Changes to a minibinder against an E3 ubiquitin-protein ligase

The starting design was a 63-residue, three-helix minibinder, modelled against an E3 ubiquitin-protein ligase from Forsythieae. All structures and effects on binding described here were computed, and none was measured.

Target sequence: MEPDDDTVHPFTRILKMDGIRNYNVEQDVYYHIFKKGEEVIECDEEPANLVQVNIDFTFNLTLRTTHLGHNEPIVNEVEISEVSESISIKPEEFLCYNKTREIMYEVLRTWPILNSRRRNLIKNVFFTGKTIAKSMSLDKNLLHFQVDIKVIHRRIYNDTHVFEETMEQPTVERNHCNMVPASDSAIKSLKRNIIDDENNGVQSCMVCLDEFFKGSKVISMPCSHVFHSNCIKKWLITSHYCPICRFEMPTN

Starting binder sequence: SNLHVNMSIEDLFALIELLVKVYKEDGQPQIKEQIKDLVRILKRRGVFFEDFPKETREVFLRN

Co-folded model of the target and the binder:
């Protein structure tokens, strides 16, 4: 497996040591809202002039990294995901902004859009829908929208200091001891405990990222960091470092 | 297979940063699970928990 990679220490150190890097983490949200059609669907219970709305959402997330400090900016883009989801909003729900907002939110809450942008998108979709619904043929009772969303998460790096960083800390791509297990005797010597206090102190095991419960079997490392017993034993068989702080366990 | 396995470490940190910002706004469990998946990838590449930004670490710590 790959529990410990030698590129992590030098690469992470460079990222943490780059206090001169000034990047702006911004989210650009673009969306296009357009009518796909209007139809008649049979519904004995629908009052006249009430409209059901069907919305197809598409979501594209792209990371854009720009490196300044060169003759021309170096731009790299990586498309992370493209997903689609559809909802249907009943006529009585579409009459109420708050109800419609709740329905749209259930789709959008799982996508990485910042809250202020998401609120604006929901508002614009609703009011665009209302405007179009006012212009519908009177014999139509279903309105179909498409909402295409593109989110660009921008990061801007200033590379004018790359020479200084390389000269002072040429640690990227360093090969050092990864995949070296802790010794069996060191693992056997670890202090075992059972969590006996609810919600006091340590909250999560940083190997599995799950919370501790009362009765959890845990091991304390000599650095005092605490993990599920099975989690840290499995980790230490492949890497002798504490997952949190790089404390080194003995090796053979 | 996980779509994020082939991302660079820098891109993984960038995506985590975005997801953490989104998660802190409304605490959606689905976003936290995405953060966990990305953190696990970085840990397999040898990133230590203390090397994550404070905001990311706080997702897994209470207060």

The binder spanned two patches. Along its first helix, Ala14, Leu15, Leu18, Leu19 and Val22 lay against a surface formed by the target's Leu61, Leu63, Pro112, His153 and Arg155, while binder Asp26 paired with target Arg118. On the other patch, the second helix offered hydrogen bonds to the target backbone from Met206 to Cys208. Binder Phe48 and Phe49 rested on the target loop running from Tyr241 to Arg246, and binder Phe60 covered target Met206 and Leu209. This design was the first reference, the best so far, against which a mutant was judged.

Introducing E10K, R45I and F60L together gave a decline in predicted binding. In the reference, binder Glu10 made a backbone hydrogen bond to target Arg155, binder Arg45 had no stable partner, and binder Phe60 bonded through its backbone to target Ser204 besides making its hydrophobic contacts. The mutant could not be placed reliably. A positive charge near target Arg155 or the loss of the aromatic ring might have been responsible, but the changes were not separated, and none was kept.

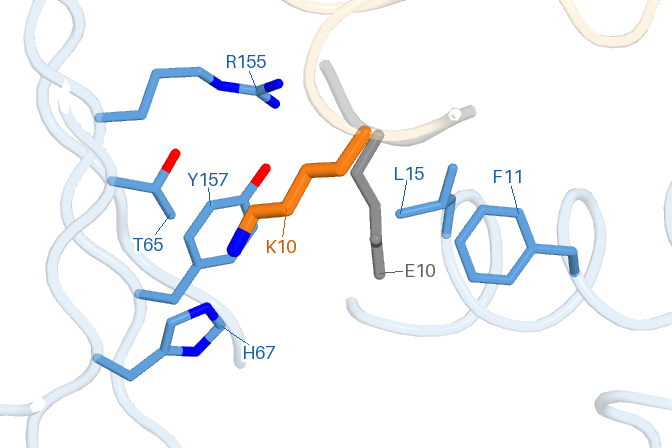
E10K on the mutant laid onto the earlier pose, near target Arg155 and Tyr157, with the old side chain gray, the new one orange and target residues blue. These views use one predicted model apiece and draw its polar contacts as dashes; a bond that most other predictions lack is treated as absent in the text.

F48K was best thought of as neutral for predicted binding, and the reference stayed. The binder's loop phenylalanine had touched target Tyr241, Cys242, Pro243, Ile244 and Arg246, whereas the lysine brought a like charge close to that arginine. The binder shifted and lost its backbone hydrogen bonds to target Pro243 and Ile244. New contacts may have compensated: binder Phe13 and Val47 met target Phe11, and binder Arg40 formed a salt bridge with target Asp210.

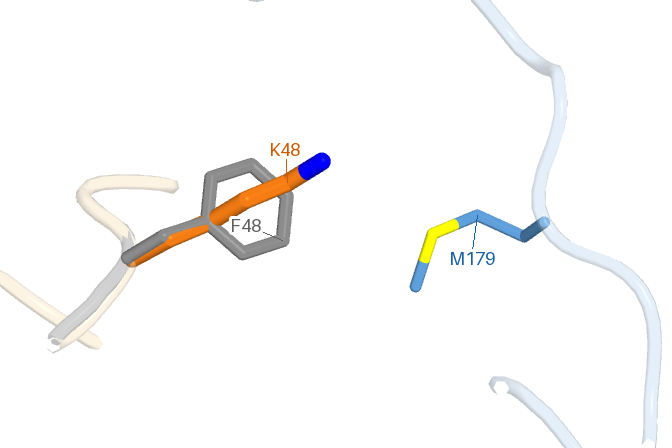
F48K, with the old binder laid onto the new pose and target Met179 drawn.

The K21M change boosted predicted affinity, and this mutant became the reference. Lys21, on the binder's first helix, had only grazed target Val25 and Leu114, but methionine settled against both. A flexible, uncharged side chain probably suited those hydrophobic partners better than one ending in a charge that prefers water. Binder Glu17 also gained a hydrogen bond to target His153.

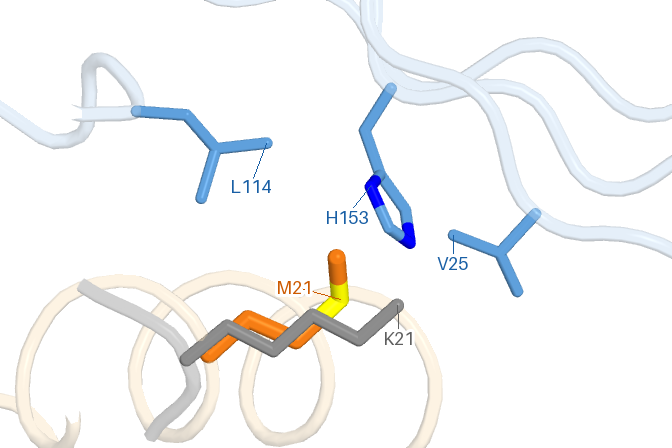
K21M beside target Val25, Leu114 and His153.

For A14F, the computed verdict on binding was neutral. Ala14, on the binder's first helix, had reached only target Arg155, while the ring also spread over target Leu63, Arg64, His153 and Arg154. Binder Asp11 picked up target Val78, but binder Glu17 lost its bond to target His153, which perhaps offset the extra packing. The reference was unchanged.

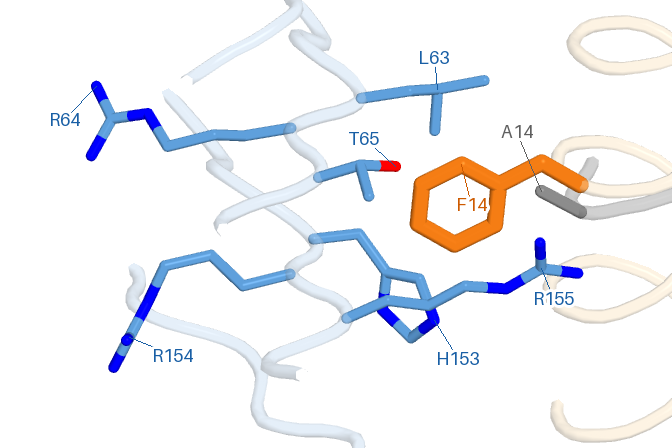
A14F among target Leu63, Arg64, His153, Arg154 and Arg155.

With E10V, E17R and E25N, the predicted binding outlook was strongly negative, and the changes were dropped. All three removed acids from the binder's first helix. Glu10 had been marginal, but Glu17 had bonded to target Tyr23 and His153 and paired with target Arg155, and binder Glu25 had lain against target Leu114 and Asn115, bonding to the latter's backbone. No dependable pose emerged. Reversing a charge beside target Arg155 was a plausible cause, though it was not tested alone.

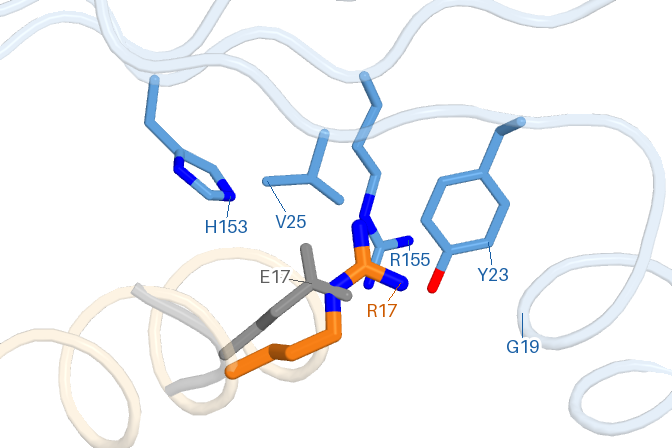
E17R on the mutant laid onto the earlier pose, near target Tyr23, His153 and Arg155.

Introducing L3E, A14F and E50N brought an improvement in modelled binding, and all three entered the reference. Near the binder's N-terminus, Leu3 had skimmed target Ile80 and Ser81, whereas glutamate hydrogen-bonded to both the side chain and the backbone of that serine. Binder Phe14 made the same broad contacts as before, with the same gain and loss nearby. In the binder's loop, Asn50 preserved the backbone bond to target Ile244 and leaned on that residue instead of Cys245. Since A14F alone had been neutral, the gain presumably needed at least one of the other changes, with or without help from the ring.

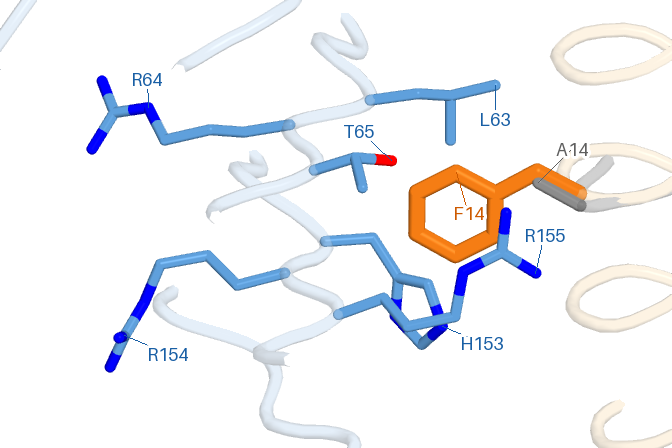
A14F in the triple mutant, with target Leu63, Arg64, His153 and Arg155.

F14Y amounted to a large downgrade in predicted binding, so phenylalanine stayed. The tyrosine kept most of the ring's packing, apart from target Arg154, and added hydrogen bonds to the backbone of target Arg64, His153 and Arg155. Elsewhere, however, binder Glu3 lost a bond to target Ser81, binder Asp11 left target Val78, and binder Leu15 left target Leu63. Accommodating the hydroxyl may have unseated the helix, and a buried polar group's new bonds often do little more than replace those it had with water.

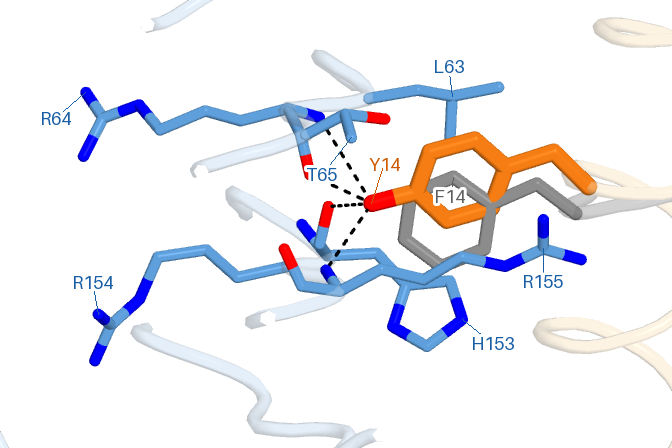
F14Y among target Leu63, Arg64, His153, Arg154 and Arg155.

The R45N change left predicted affinity about where it was and was not adopted. Arg45, on the binder's second helix, had no lasting contact with the target, and asparagine merely brushed target Arg174. There seemed to be little to lose or gain.

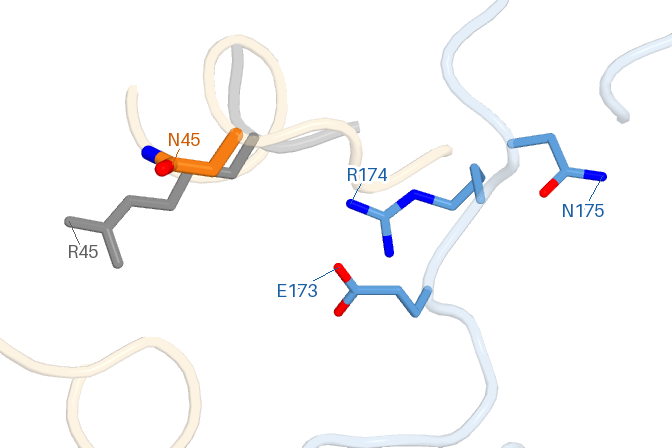
R45N near target Glu173, Arg174 and Asn175.

For F14L, L18R and R45K, the computed verdict was strongly unfavorable, and the reference stood. Binder Phe14 and Leu18 had sat a helical turn apart, sharing target His153, with the leucine also against target Leu61 and Pro112. Binder Arg45 had been free of the interface. The mutant had no trustworthy pose, so I could only infer that losing the ring and putting a charge into a hydrophobic site mattered more than the conservative change at position 45.

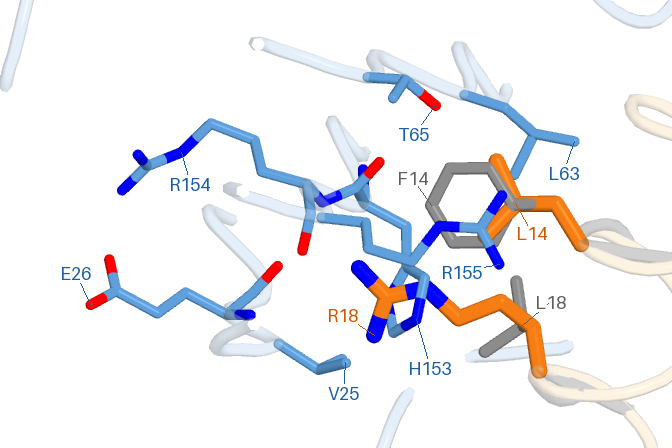
F14L and L18R on the mutant laid onto the earlier pose, near target Val25, Leu63, His153 and Arg155.

The binding outlook for E3F, F14E and L18I was likewise predicted to be far poorer, and none was retained. These changes removed the binder carboxylate that bonded to target Ser81, replaced the ring over target Leu63 with an acid, and put a beta-branched residue where leucine had fitted against target Leu61 and Pro112. Any of them could have hurt, and the placement was too uncertain to show new contacts.

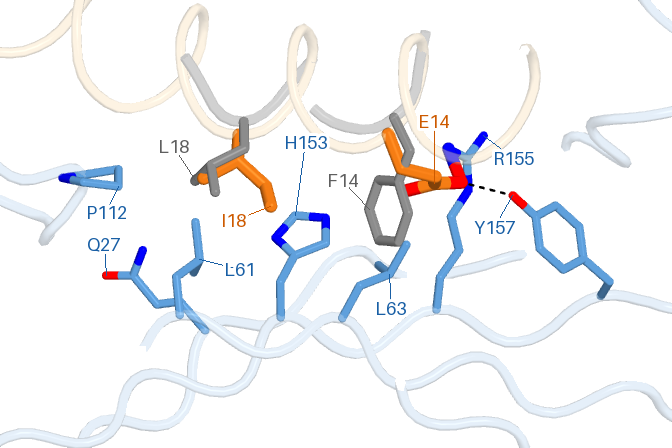
F14E and L18I with target Leu61, Leu63, Pro112, His153 and Arg155.

Introducing I31L produced no real shift in predicted binding, and isoleucine stayed. Both side chains rested on target Thr110 from the binder's second helix, as might be expected of two similar hydrophobic residues. Binder Met21 lost touch with target Val25, with no evident net cost.

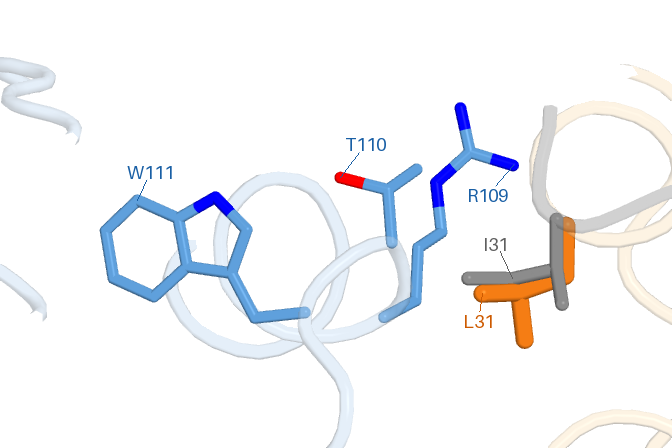
I31L beside target Arg109, Thr110 and Trp111.

L61V could be regarded as neutral for modelled binding, and was not carried forward. Neither leucine nor valine held a consistent target contact from this loop position near the binder's C-terminus, which probably explained the indifference.

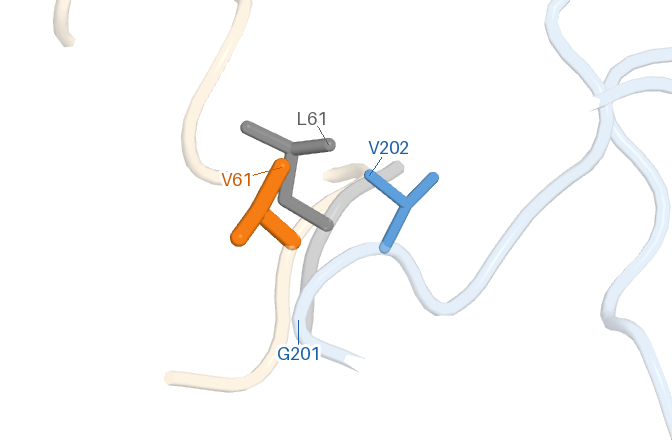
L61V with target Gly201 and Val202.

The R45S change spared predicted affinity without improving it, so the reference held. Where the binder's arginine had been unengaged, serine made only a glancing contact with target His176. The salt bridge from binder Glu17 to target Arg155 disappeared, suggesting that this pair was not essential by itself.

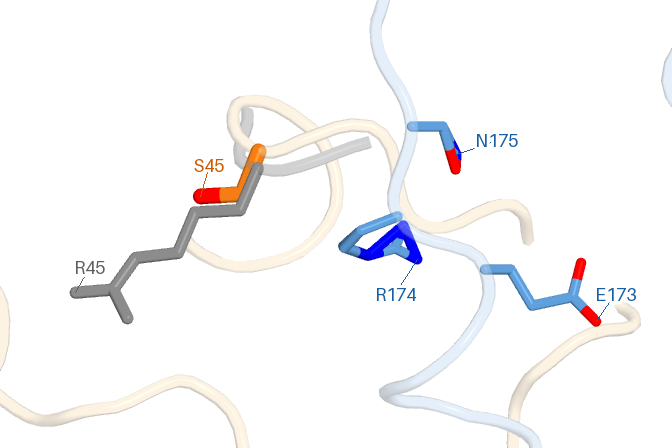
R45S near target Glu173, Arg174 and Asn175.

For Q28A, the computed verdict on binding was favorable, and the mutant became the reference. Gln28, in the loop between the binder's first two helices, had lain against target Arg109, and alanine still did. The gain in contacts came at binder Asp26, which acquired a salt bridge and a backbone hydrogen bond to that arginine, although binder Glu17 lost its bridge to target Arg155. Shortening the side chain may have let the arginine approach a better partner.

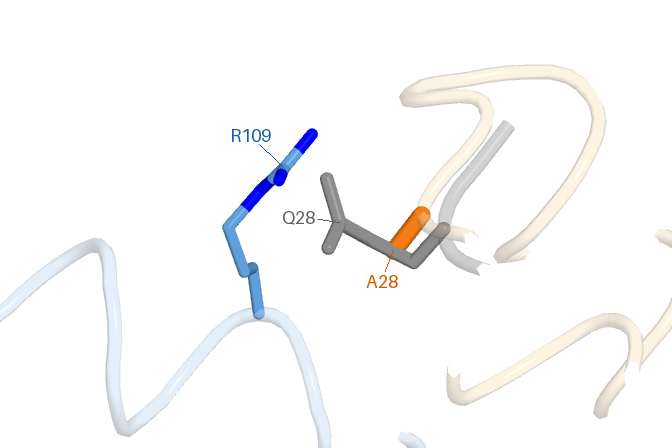
Q28A beside target Arg109.

With I31Y, the predicted binding outlook was negative, and the change was discarded. In the reference, binder Ile31 touched target Thr110 and Trp111. Tyrosine kept both, reached target Pro112, and hydrogen-bonded to the backbone of target Arg109 and Trp111. Yet binder Glu3 lost all its contacts with target Ser81, as though the larger ring had tilted the binder and gained locally at the expense of another site.

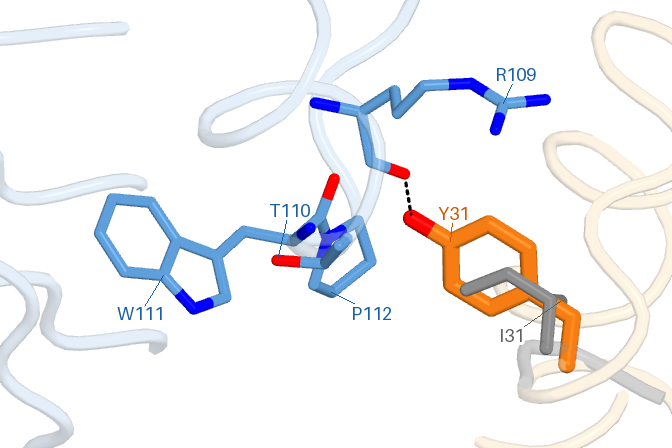
I31Y among target Arg109, Thr110, Trp111 and Pro112.

Introducing R40K made no appreciable difference to predicted binding, and arginine remained. From the binder's second helix, both residues hydrogen-bonded to the backbone of target Cys208, and lysine also lay along target Cys208 and Leu209. Either long, basic donor apparently served.

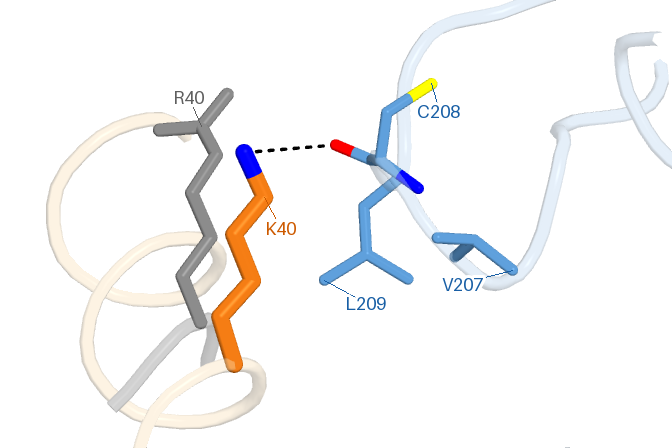
R40K beside target Val207, Cys208 and Leu209.

The best design overall carried L3E, A14F, K21M, Q28A and E50N. It was predicted to bind far better than the start, and its interface was modelled with confidence.

Final binder sequence: SNEHVNMSIEDLFFLIELLVMVYKEDGAPQIKEQIKDLVRILKRRGVFFNDFPKETREVFLRN

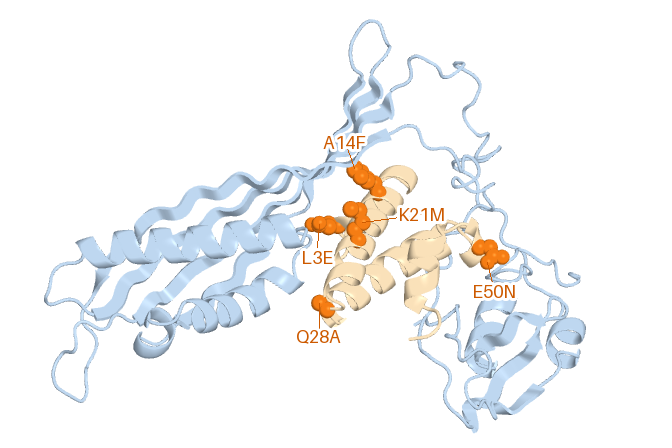
The whole final complex, with the target pale blue, the binder pale orange and side chains that differ from the start as orange spheres.

Taken together, the predictions favored a hydrophobic face on the binder's first helix, with Phe14, Leu15, Leu18, Leu19 and Val22 covering the target around Leu63, Pro112 and His153, and Met21 extending it to target Leu114. Acids flanked this face, with binder Glu3 at target Ser81, binder Glu25 at target Asn115, and binder Asp26 at target Arg109 and Arg118, next to a small residue at binder position 28. Of the retained changes, only Met21 and Ala28 showed a predicted benefit alone. On the second patch, the favored design kept basic donors at binder positions 40 and 43 for the target backbone, and aromatic rings at 48, 49 and 60, although lysine at 48 was tolerated in a shifted pose. Binder positions 45 and 61 were indifferent to the single changes tried.

The predictions argued against stripping several acids from the first helix at once, and against combinations that put a charge at binder position 14 or 18. They also preferred phenylalanine at 14 and isoleucine or leucine at 31 to tyrosine, which at both sites added local hydrogen bonds while contacts elsewhere were lost.